Researcher: The target is a bacterial protein with an Activator of Hsp90 ATPase homologue 1/2-like C-terminal domain, and the binder is a nanobody.

Target: MNQNNEANKIATQVGECEIVITRVFDTPRDLVFDAWTKEENLSKWWGPLGFTMTSEKFDLKPGGTWQFIMHGPDGVDFPNTNVFVEVVQLERIVFKHTVFPHFLATAIFEDLDGKTKLTYRTVFEETTAVFDKVKTYAVPGAEQTMDRLEEHLASMSSQ

Starting nanobody: EVQVVESGGGLVQPGGSLRLSCAASGFTSNQFIPVMGWYRQAPGNQHERVAIIPFYGNPTYPDSVKGRFTISRDNAKNTGYLQMNSLKSEDTAVYYCAAKLNPLKRFSYWGQGTQVTVSS

Predicted complex (target, then binder):
């Protein structure tokens, strides 16, 4: 499998009960952060390929709840709930995924001379046996989600 | 290889009840079924989703059966169930159990179907 220079800016690490994705976006940090913190933006990119979202509640503060439904490509619905743990403007968002699979997610936003380095770490609160099953679809799902973020950011700069 | 097999179909009068079962087998030690479902097909129609149940979480139903059908699963037995109450002639169809091992994908494992006939 050949990789180009842009693929070298993409790293996925899979550890014991965790997944870490690193991406560098050619987009200023404030715009990447807005894509993560504005409900109307999240509904445009959040989720694996072929999924759409209906957001029902979005309370962006520590202890606040984000309730939404992920609509699968075959019409199967997945109700979801995240609870925000920490929101540090332009720097970090931490939330718990409180339905299966359970995990703590951390998104870290770093400025790189007008670009953004995003580190997205999910630490699964499941047994190792369950994580070994889940990672087979959670890894590619998370990579697809970051690909959709990149496409969304590109569309924001297109006029 | 993963298989799903339906049972419990039959002939019933309008207003009656049936319970369908779906037995899943052929797993490796690390496999489980994140999503099970029931679909149906009447002659001349496309497959219609009837009920979906994730491994964890609440089932979902289309309006046509909501309140009359209940999907459940026994995860220890790898078995799903469809309780069908207040049956109508419109419910006459072949009922298919479906399973997927990847919730991001379409259903890949389908039974051969069990006939349900609602007739007076």
């Amino acid at each position: 499998m050949n990789q180009n220079n842009e693929a070298n800016k993409i790293a996925t690490q899979v550890g014991e009960c965790e997944i870490v994705i690193t991406r560098v976006f050619d987009t200023p940090r404030d715009l990447v952060f807005d894509a993560w913190t504005k409900e109307e933006n999240l509904s445009k990119w959040w989720g694996p390929l072929g999924f759409t979202m209906t957001s029902e509640k979005f309370d962006l503060k520590p202890g606040g709840t984000w309730q939404f439904i992920m609509h699968g490509p075959d019409g199967v619905d997945f109700p979801n709930t995240n609870v925000f743990v920490e929101v540090v403007q332009l720097e970090r968002i931490v939330f718990k995924h409180t339905v299966f699979p359970h995990f703590l997610a951390t998104a870290i936003f770093e400025d790189l001379d007008g670009k953004t380095k995003l580190t997205y770490r999910t630490v699964f609160e499941e047994t190792t046996a369950v994580f070994d099953k889940v990672k087979t679809y959670a890894v590619p799902g998370a990579e697809q989600t970051m690909d959709r973020l990149e496409e969304h950011l590109a569309s924001m700069s297109s006029q | 290889e993963v298989q799903v097999v339906e049972s419990g179909g039959g002939l019933v009068q309008p207003g009656g009840s049936l319970r369908l079962s779906c037995a899943a087998s052929g797993f490796t030690s690390n496999q489980f079924i994140p999503v099970m479902g029931w679909y149906r097909q009447a002659p001349g129609n496309q497959h219609e989703r009837v009920a979906i149940i994730p491994f964890y979480g609440n089932p979902t139903y289309p309006d046509s059966v909501k309140g009359r059908f209940t999907i459940s699963r026994d995860n220890a037995k790898n078995t799903g169930y469809l309780q069908m109450n207040s049956l109508k002639s419109e419910d006459t169809a072949v009922y298919y159990c479906a399973a997927k091992l990847n919730p991001l994908k379409r259903f890949s494992y389908w039974g051969q179907g069990t006939q349900v006939t609602v007739s007076s």

Where do they meet?

Modeller: The structures and the effects on binding are all computed, not measured. The target's site includes strand and loop residues from P73 to P79, loop residues P48, F51 and F100, and a helical surface from V130 to Q144. All three of the nanobody's binding loops, the CDRs, touch it. Numbering is sequential, with no antibody scheme.

Researcher: What does the first round, L104V/K105R in CDR3, do?

Modeller: Predicted affinity falls sharply. Binder L104 lay against target P48, F51 and Y137, while K105 grazed target D74. The shorter valine may not reach that hydrophobic patch, but there is no reliable pose to check.

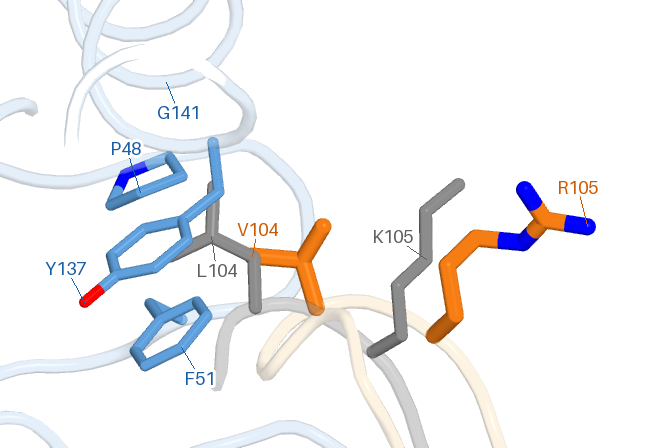
L104V/K105R beside target P48, F51 and Y137, with old side chains gray, new ones orange and target residues blue. Throughout, dashed lines are the polar contacts of just the one model drawn; some don't hold up in repeat predictions, and the text doesn't count them.

Researcher: And P34F/F55W/R106G, one mutation in each CDR?

Modeller: It outperforms the start in silico and becomes the incumbent. Two previously idle positions engage: F34 meets target F78 and Y137, and W55 meets target F100 and K133. Glycine gives up the arginine's hydrogen bond to the target's P73 backbone, and binder L104 trades target F51 for P140 and G141. Added aromatic surface plausibly helps, though no single mutation can be credited.

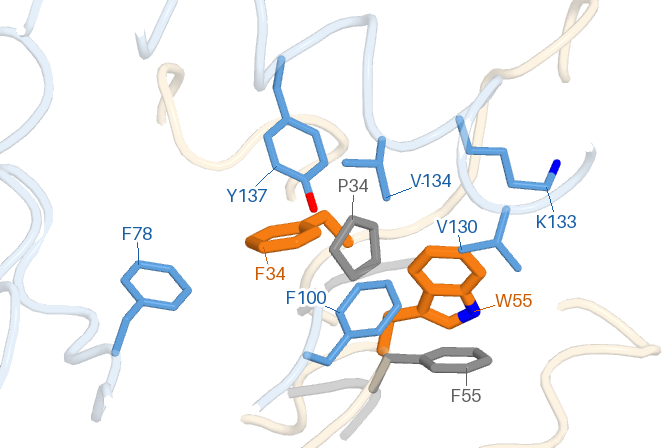
F55W and P34F with target F78, F100, K133 and Y137.

Researcher: How does V35K/Y56Q/G106Y fare on that background?

Modeller: It is predicted to destabilize the complex severely, and its placement is uncertain. Binder Y56 had rested on target F100, so losing that ring may matter, as might adding a charge at 35.

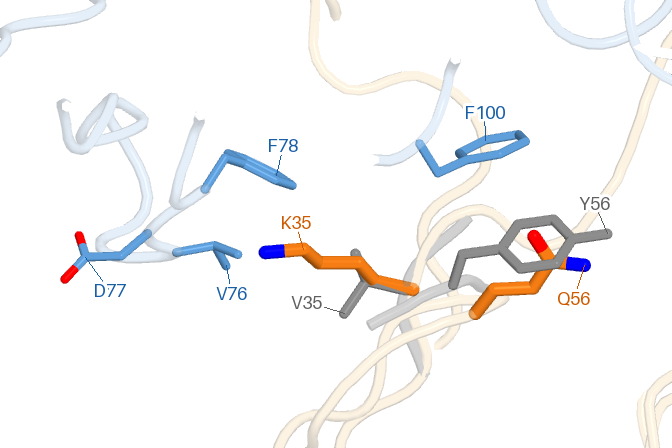
Y56Q and V35K laid onto the earlier pose, with target V76, F78 and F100.

Researcher: What about N30H/L104W/G106N?

Modeller: It underperforms badly in silico. In CDR1, position 30 loses contact with target D132. W104 gains target F51 but loses P140, and N106 only brushes target D74. Tryptophan may be too bulky for the leucine's place.

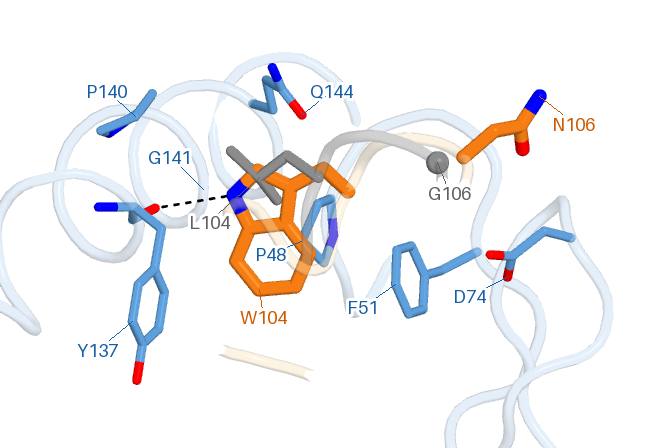
L104W and G106N with target F51, D74, Y137 and P140.

Researcher: And N30G/P59E?

Modeller: Predicted affinity falls steeply. Glycine drops the contact with target D132, while position 59 in CDR2 has no stable partner either way. The contacts hardly explain so large a loss.

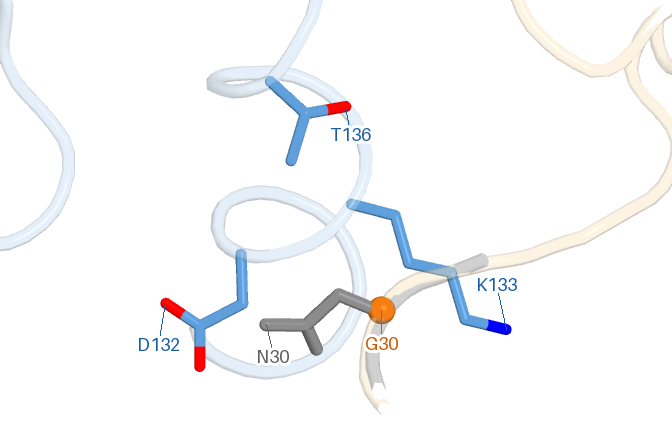
N30G near target D132, K133 and T136.

Researcher: What happens with N30H/I52V/L104W?

Modeller: Strong destabilization is predicted. V52 keeps the CDR2 contact with target V76, but H30 leaves target D132 and W104 leaves target P48. N30H and L104W have again come together, so their effects cannot be separated.

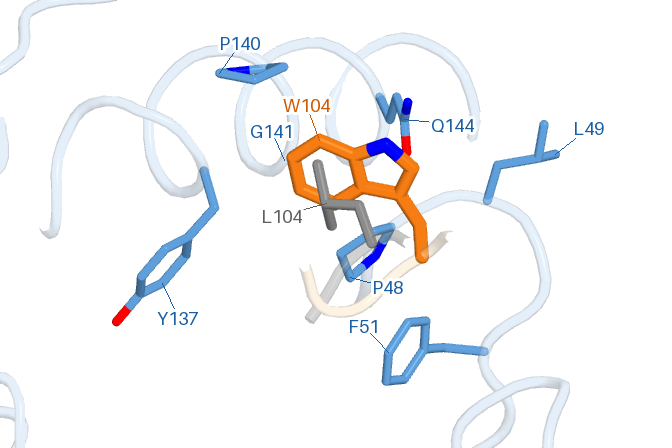
L104W among target P48, Y137, P140 and G141.

Researcher: And N30G/V35L, both in CDR1?

Modeller: Predicted affinity rises, making this the incumbent. L35 reaches target V76, where valine had no lasting contact, so a longer hydrophobic side chain may fill a gap. G30 again gives up target D132, which suggests that contact is dispensable and casts suspicion on P59E earlier.

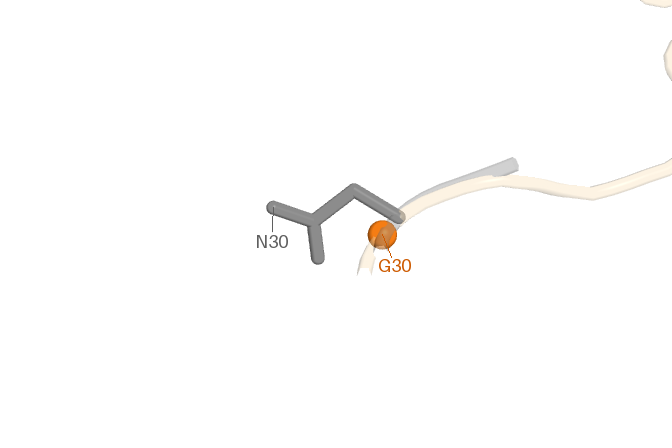
N30G, with the old binder laid onto the new pose.

Researcher: What does F32I/N102D/G106V do?

Modeller: It underperforms the incumbent in silico. Position 32 keeps target K133 but loses Y137, D102 only skims that tyrosine, and V106 gains packing against target P73 and D74. Binder F34 and L104 also lose target F78 and G141, respectively. Those losses may outweigh the gains.

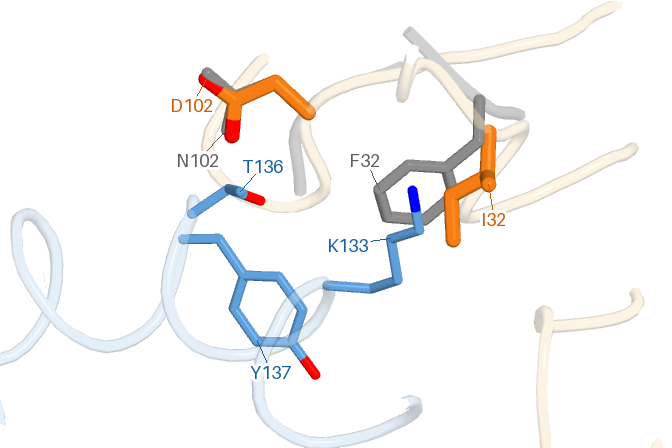
F32I and N102D with target K133, T136 and Y137.

Researcher: And Y56F/L104K/G106Y?

Modeller: Predicted affinity falls a long way. The pose shifts: F56 gathers more contacts, but K104 and Y106 have no steady partners, and binder R49 moves its hydrogen bond from the target's G75 backbone to that of D74. A charged lysine probably suits the leucine's nonpolar patch poorly.

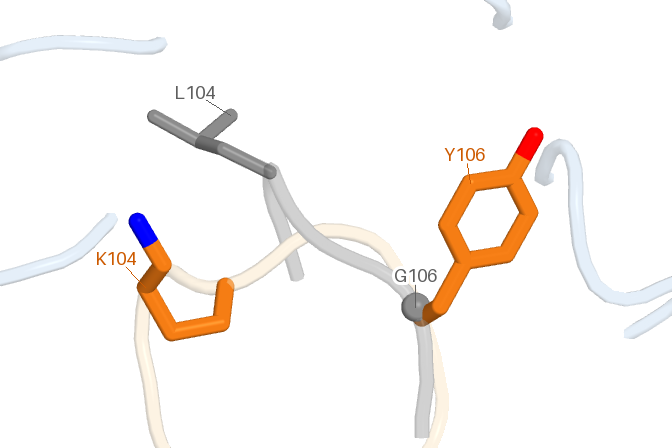
L104K and G106Y, with the old binder laid onto the new pose.

Researcher: How about Y56F/P103I/G106P?

Modeller: This is predicted to destabilize the complex greatly. Yet F56 retains target F100, and I103 adds target F51 and F78 to Y137. The contacts don't account for it; removing one proline and adding another may disturb the shape of CDR3.

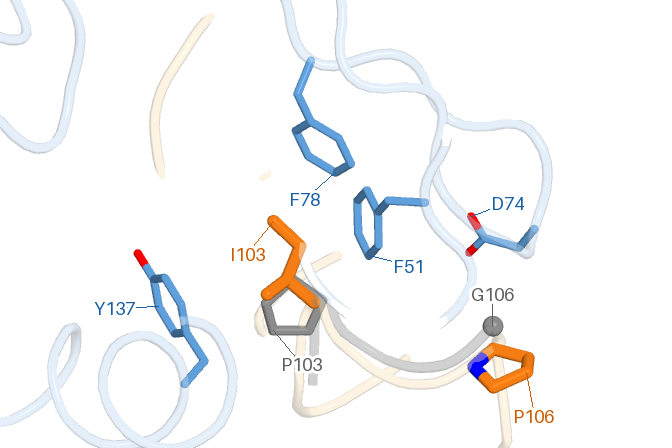
P103I and G106P with target F51, D74, F78 and Y137.

Researcher: And F34P/Y56F/P103I?

Modeller: In silico it underperforms by a wide margin. Binder F34 had pressed against target F78 and Y137, whereas proline scarcely reaches Y137. Extra contacts at binder 56 and 103 apparently cannot replace the ring, and those mutations may carry their own costs.

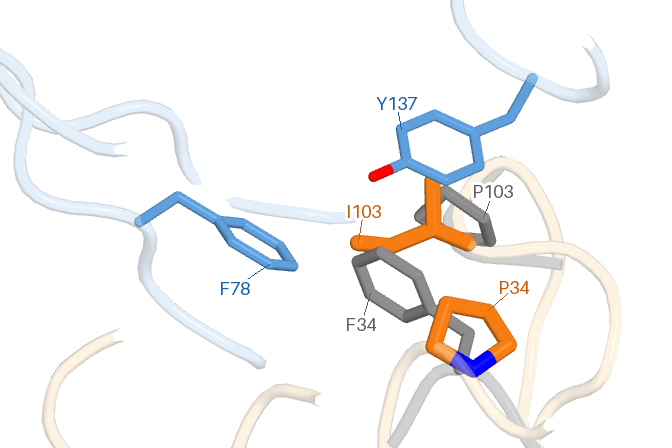
P103I and F34P beside target F78 and Y137.

Researcher: What comes of F34V/Y56H/L104R?

Modeller: A large fall in predicted affinity, with no trustworthy pose. Three side chains that met hydrophobic target surface become smaller, more polar or charged, and any could be responsible.

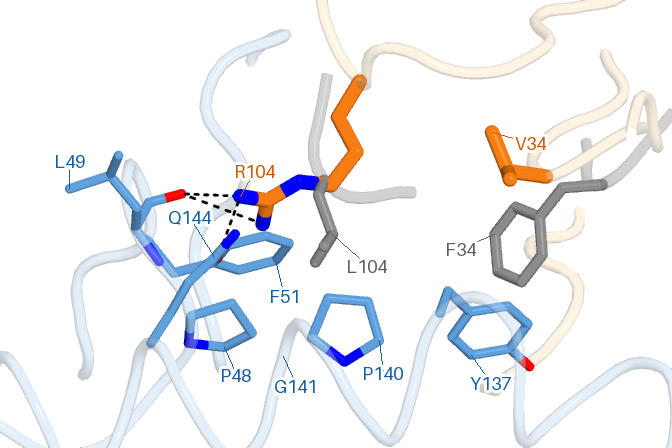
L104R and F34V with target P48, Y137 and P140.

Researcher: And W55A/G106R?

Modeller: It is predicted to destabilize the complex. Alanine loses all of the tryptophan's packing with target F100, V130 and K133. R106 leans on target D74, which seemingly doesn't compensate.

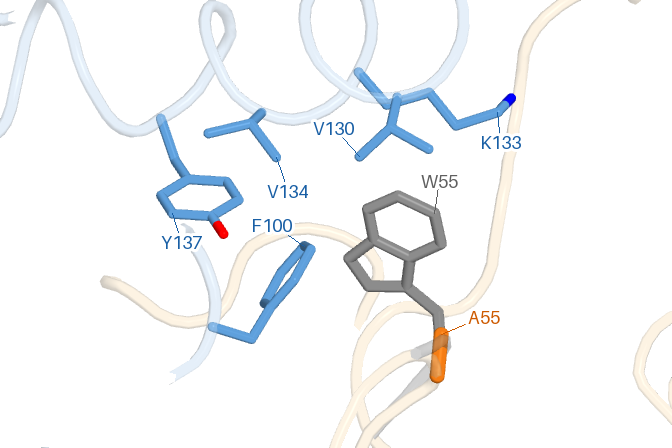
W55A facing target F100, V130 and K133.

Researcher: What about F32Y/P103M?

Modeller: Predicted affinity is essentially unchanged, so the incumbent stays. Y32 hydrogen-bonds to the target's K133 backbone but loses Y137, while M103 adds target F51 and F78. More contacts need not mean a better design.

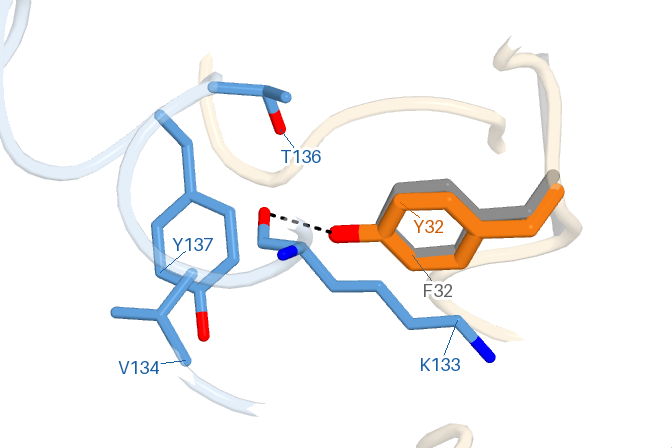
F32Y near target K133 and Y137.

Researcher: And P54A/T60S/K100S?

Modeller: It is predicted to stabilize the complex and becomes the incumbent. Neither CDR2 position, 54 or 60, steadily touches the target. In CDR3, S100 gives up a salt bridge to target D74, while the binder's framework Y39 gains a hydrogen bond to that residue's backbone. Binder F34 trades target F78 for K133. Removing the lysine may let the target loop settle differently, but the cause isn't isolated.

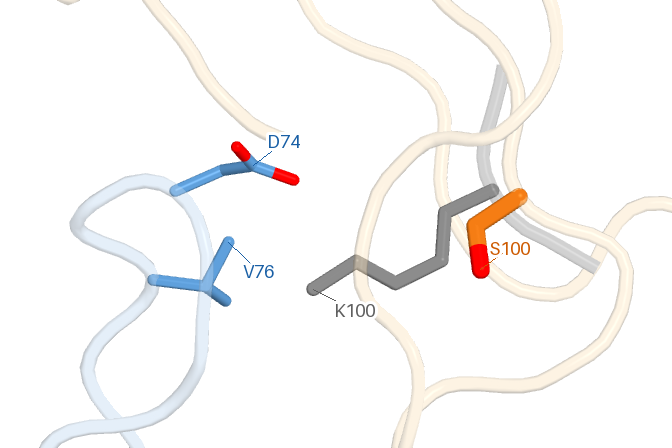
K100S beside target D74 and V76.

Researcher: How does F32M/W55F/Y56N compare?

Modeller: It underperforms heavily in silico. M32 keeps target K133 and N56 keeps target F100, but F55 loses the tryptophan's hold on target F100, V130, K133 and V134. Shrinking neighbouring aromatics together probably leaves too little surface there.

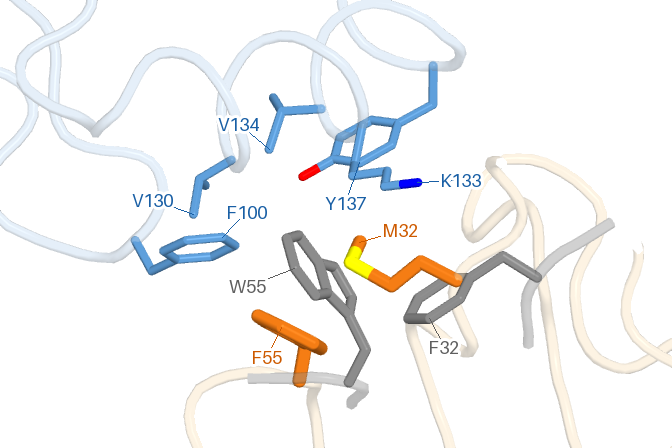
W55F and F32M with target F100, V130, K133 and V134.

Researcher: And W55F/G106R?

Modeller: Predicted affinity falls. F55 keeps target F100 and K133 but misses V130 and V134. R106 forms a salt bridge with target D74, apparently too little to offset the smaller ring, if it helps at all.

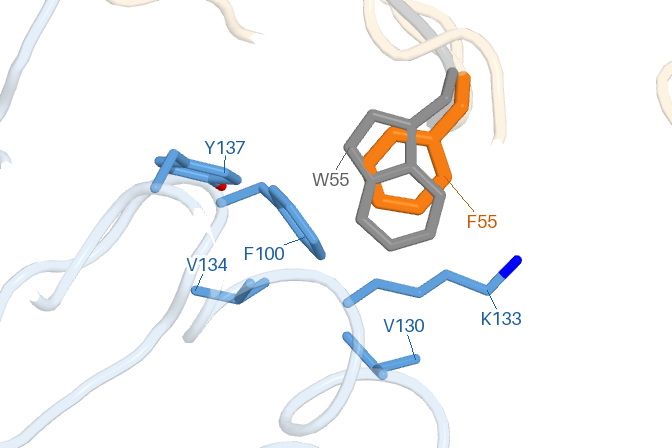
W55F facing target F100, V130, K133 and V134.

Researcher: What does Y56F/L104F do?

Modeller: It is predicted to destabilize the complex. F104 touches the same target residues as leucine, and F56 adds target F78. Despite other gains, binder Y39 loses its hydrogen bond and W55 loses target V130, so the fit may be subtly disturbed.

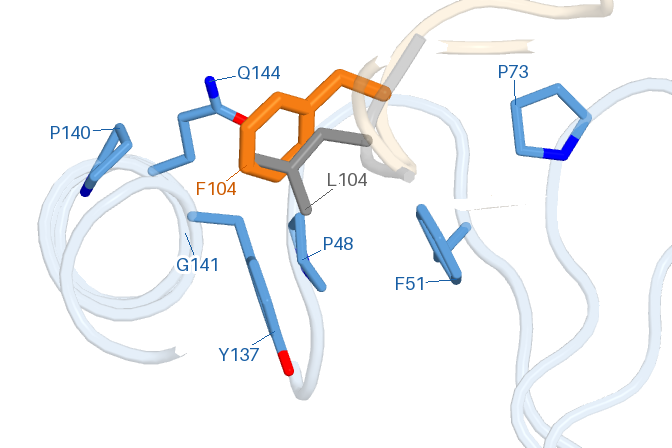
L104F among target P48, Y137, P140 and G141.

Researcher: Which design is best overall?

Modeller: The one carrying P34F/F55W/R106G, N30G/V35L and P54A/T60S/K100S. It far outperforms the start in silico, and its interface is predicted with confidence.

Final nanobody: EVQVVESGGGLVQPGGSLRLSCAASGFTSGQFIFLMGWYRQAPGNQHERVAIIAWYGNPSYPDSVKGRFTISRDNAKNTGYLQMNSLKSEDTAVYYCAASLNPLKGFSYWGQGTQVTVSS

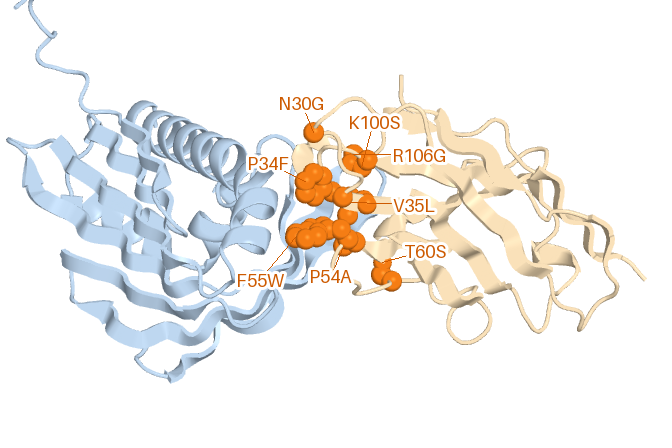
The whole final complex, with the target pale blue, the binder pale orange and side chains that differ from the start as orange spheres.

Researcher: So what does this target want from a binder?

Modeller: The predictions favor aromatics against the target's helical surface and nearby loop: binder W55 across target F100, V130, K133 and V134, Y56 on target F100, F34 on target K133 and Y137, and phenylalanine or perhaps tyrosine at 32. In CDR3 they favor P103 on target Y137, though methionine appears tolerated, and leucine at 104 against target P48, Y137, P140 and G141.

Hydrophobic L35, I52 and F107 on the binder surround target V76, while framework Y39 and R49 hydrogen-bond to the target backbone at D74 and G75. A salt bridge to target D74 appears unnecessary, and small residues serve at binder 100 and 106.

The predictions discourage shrinking binder F34 or W55 and replacing Y56 or L104, especially with a charge at 104. Those mutations always came with others, so each preference remains an inference.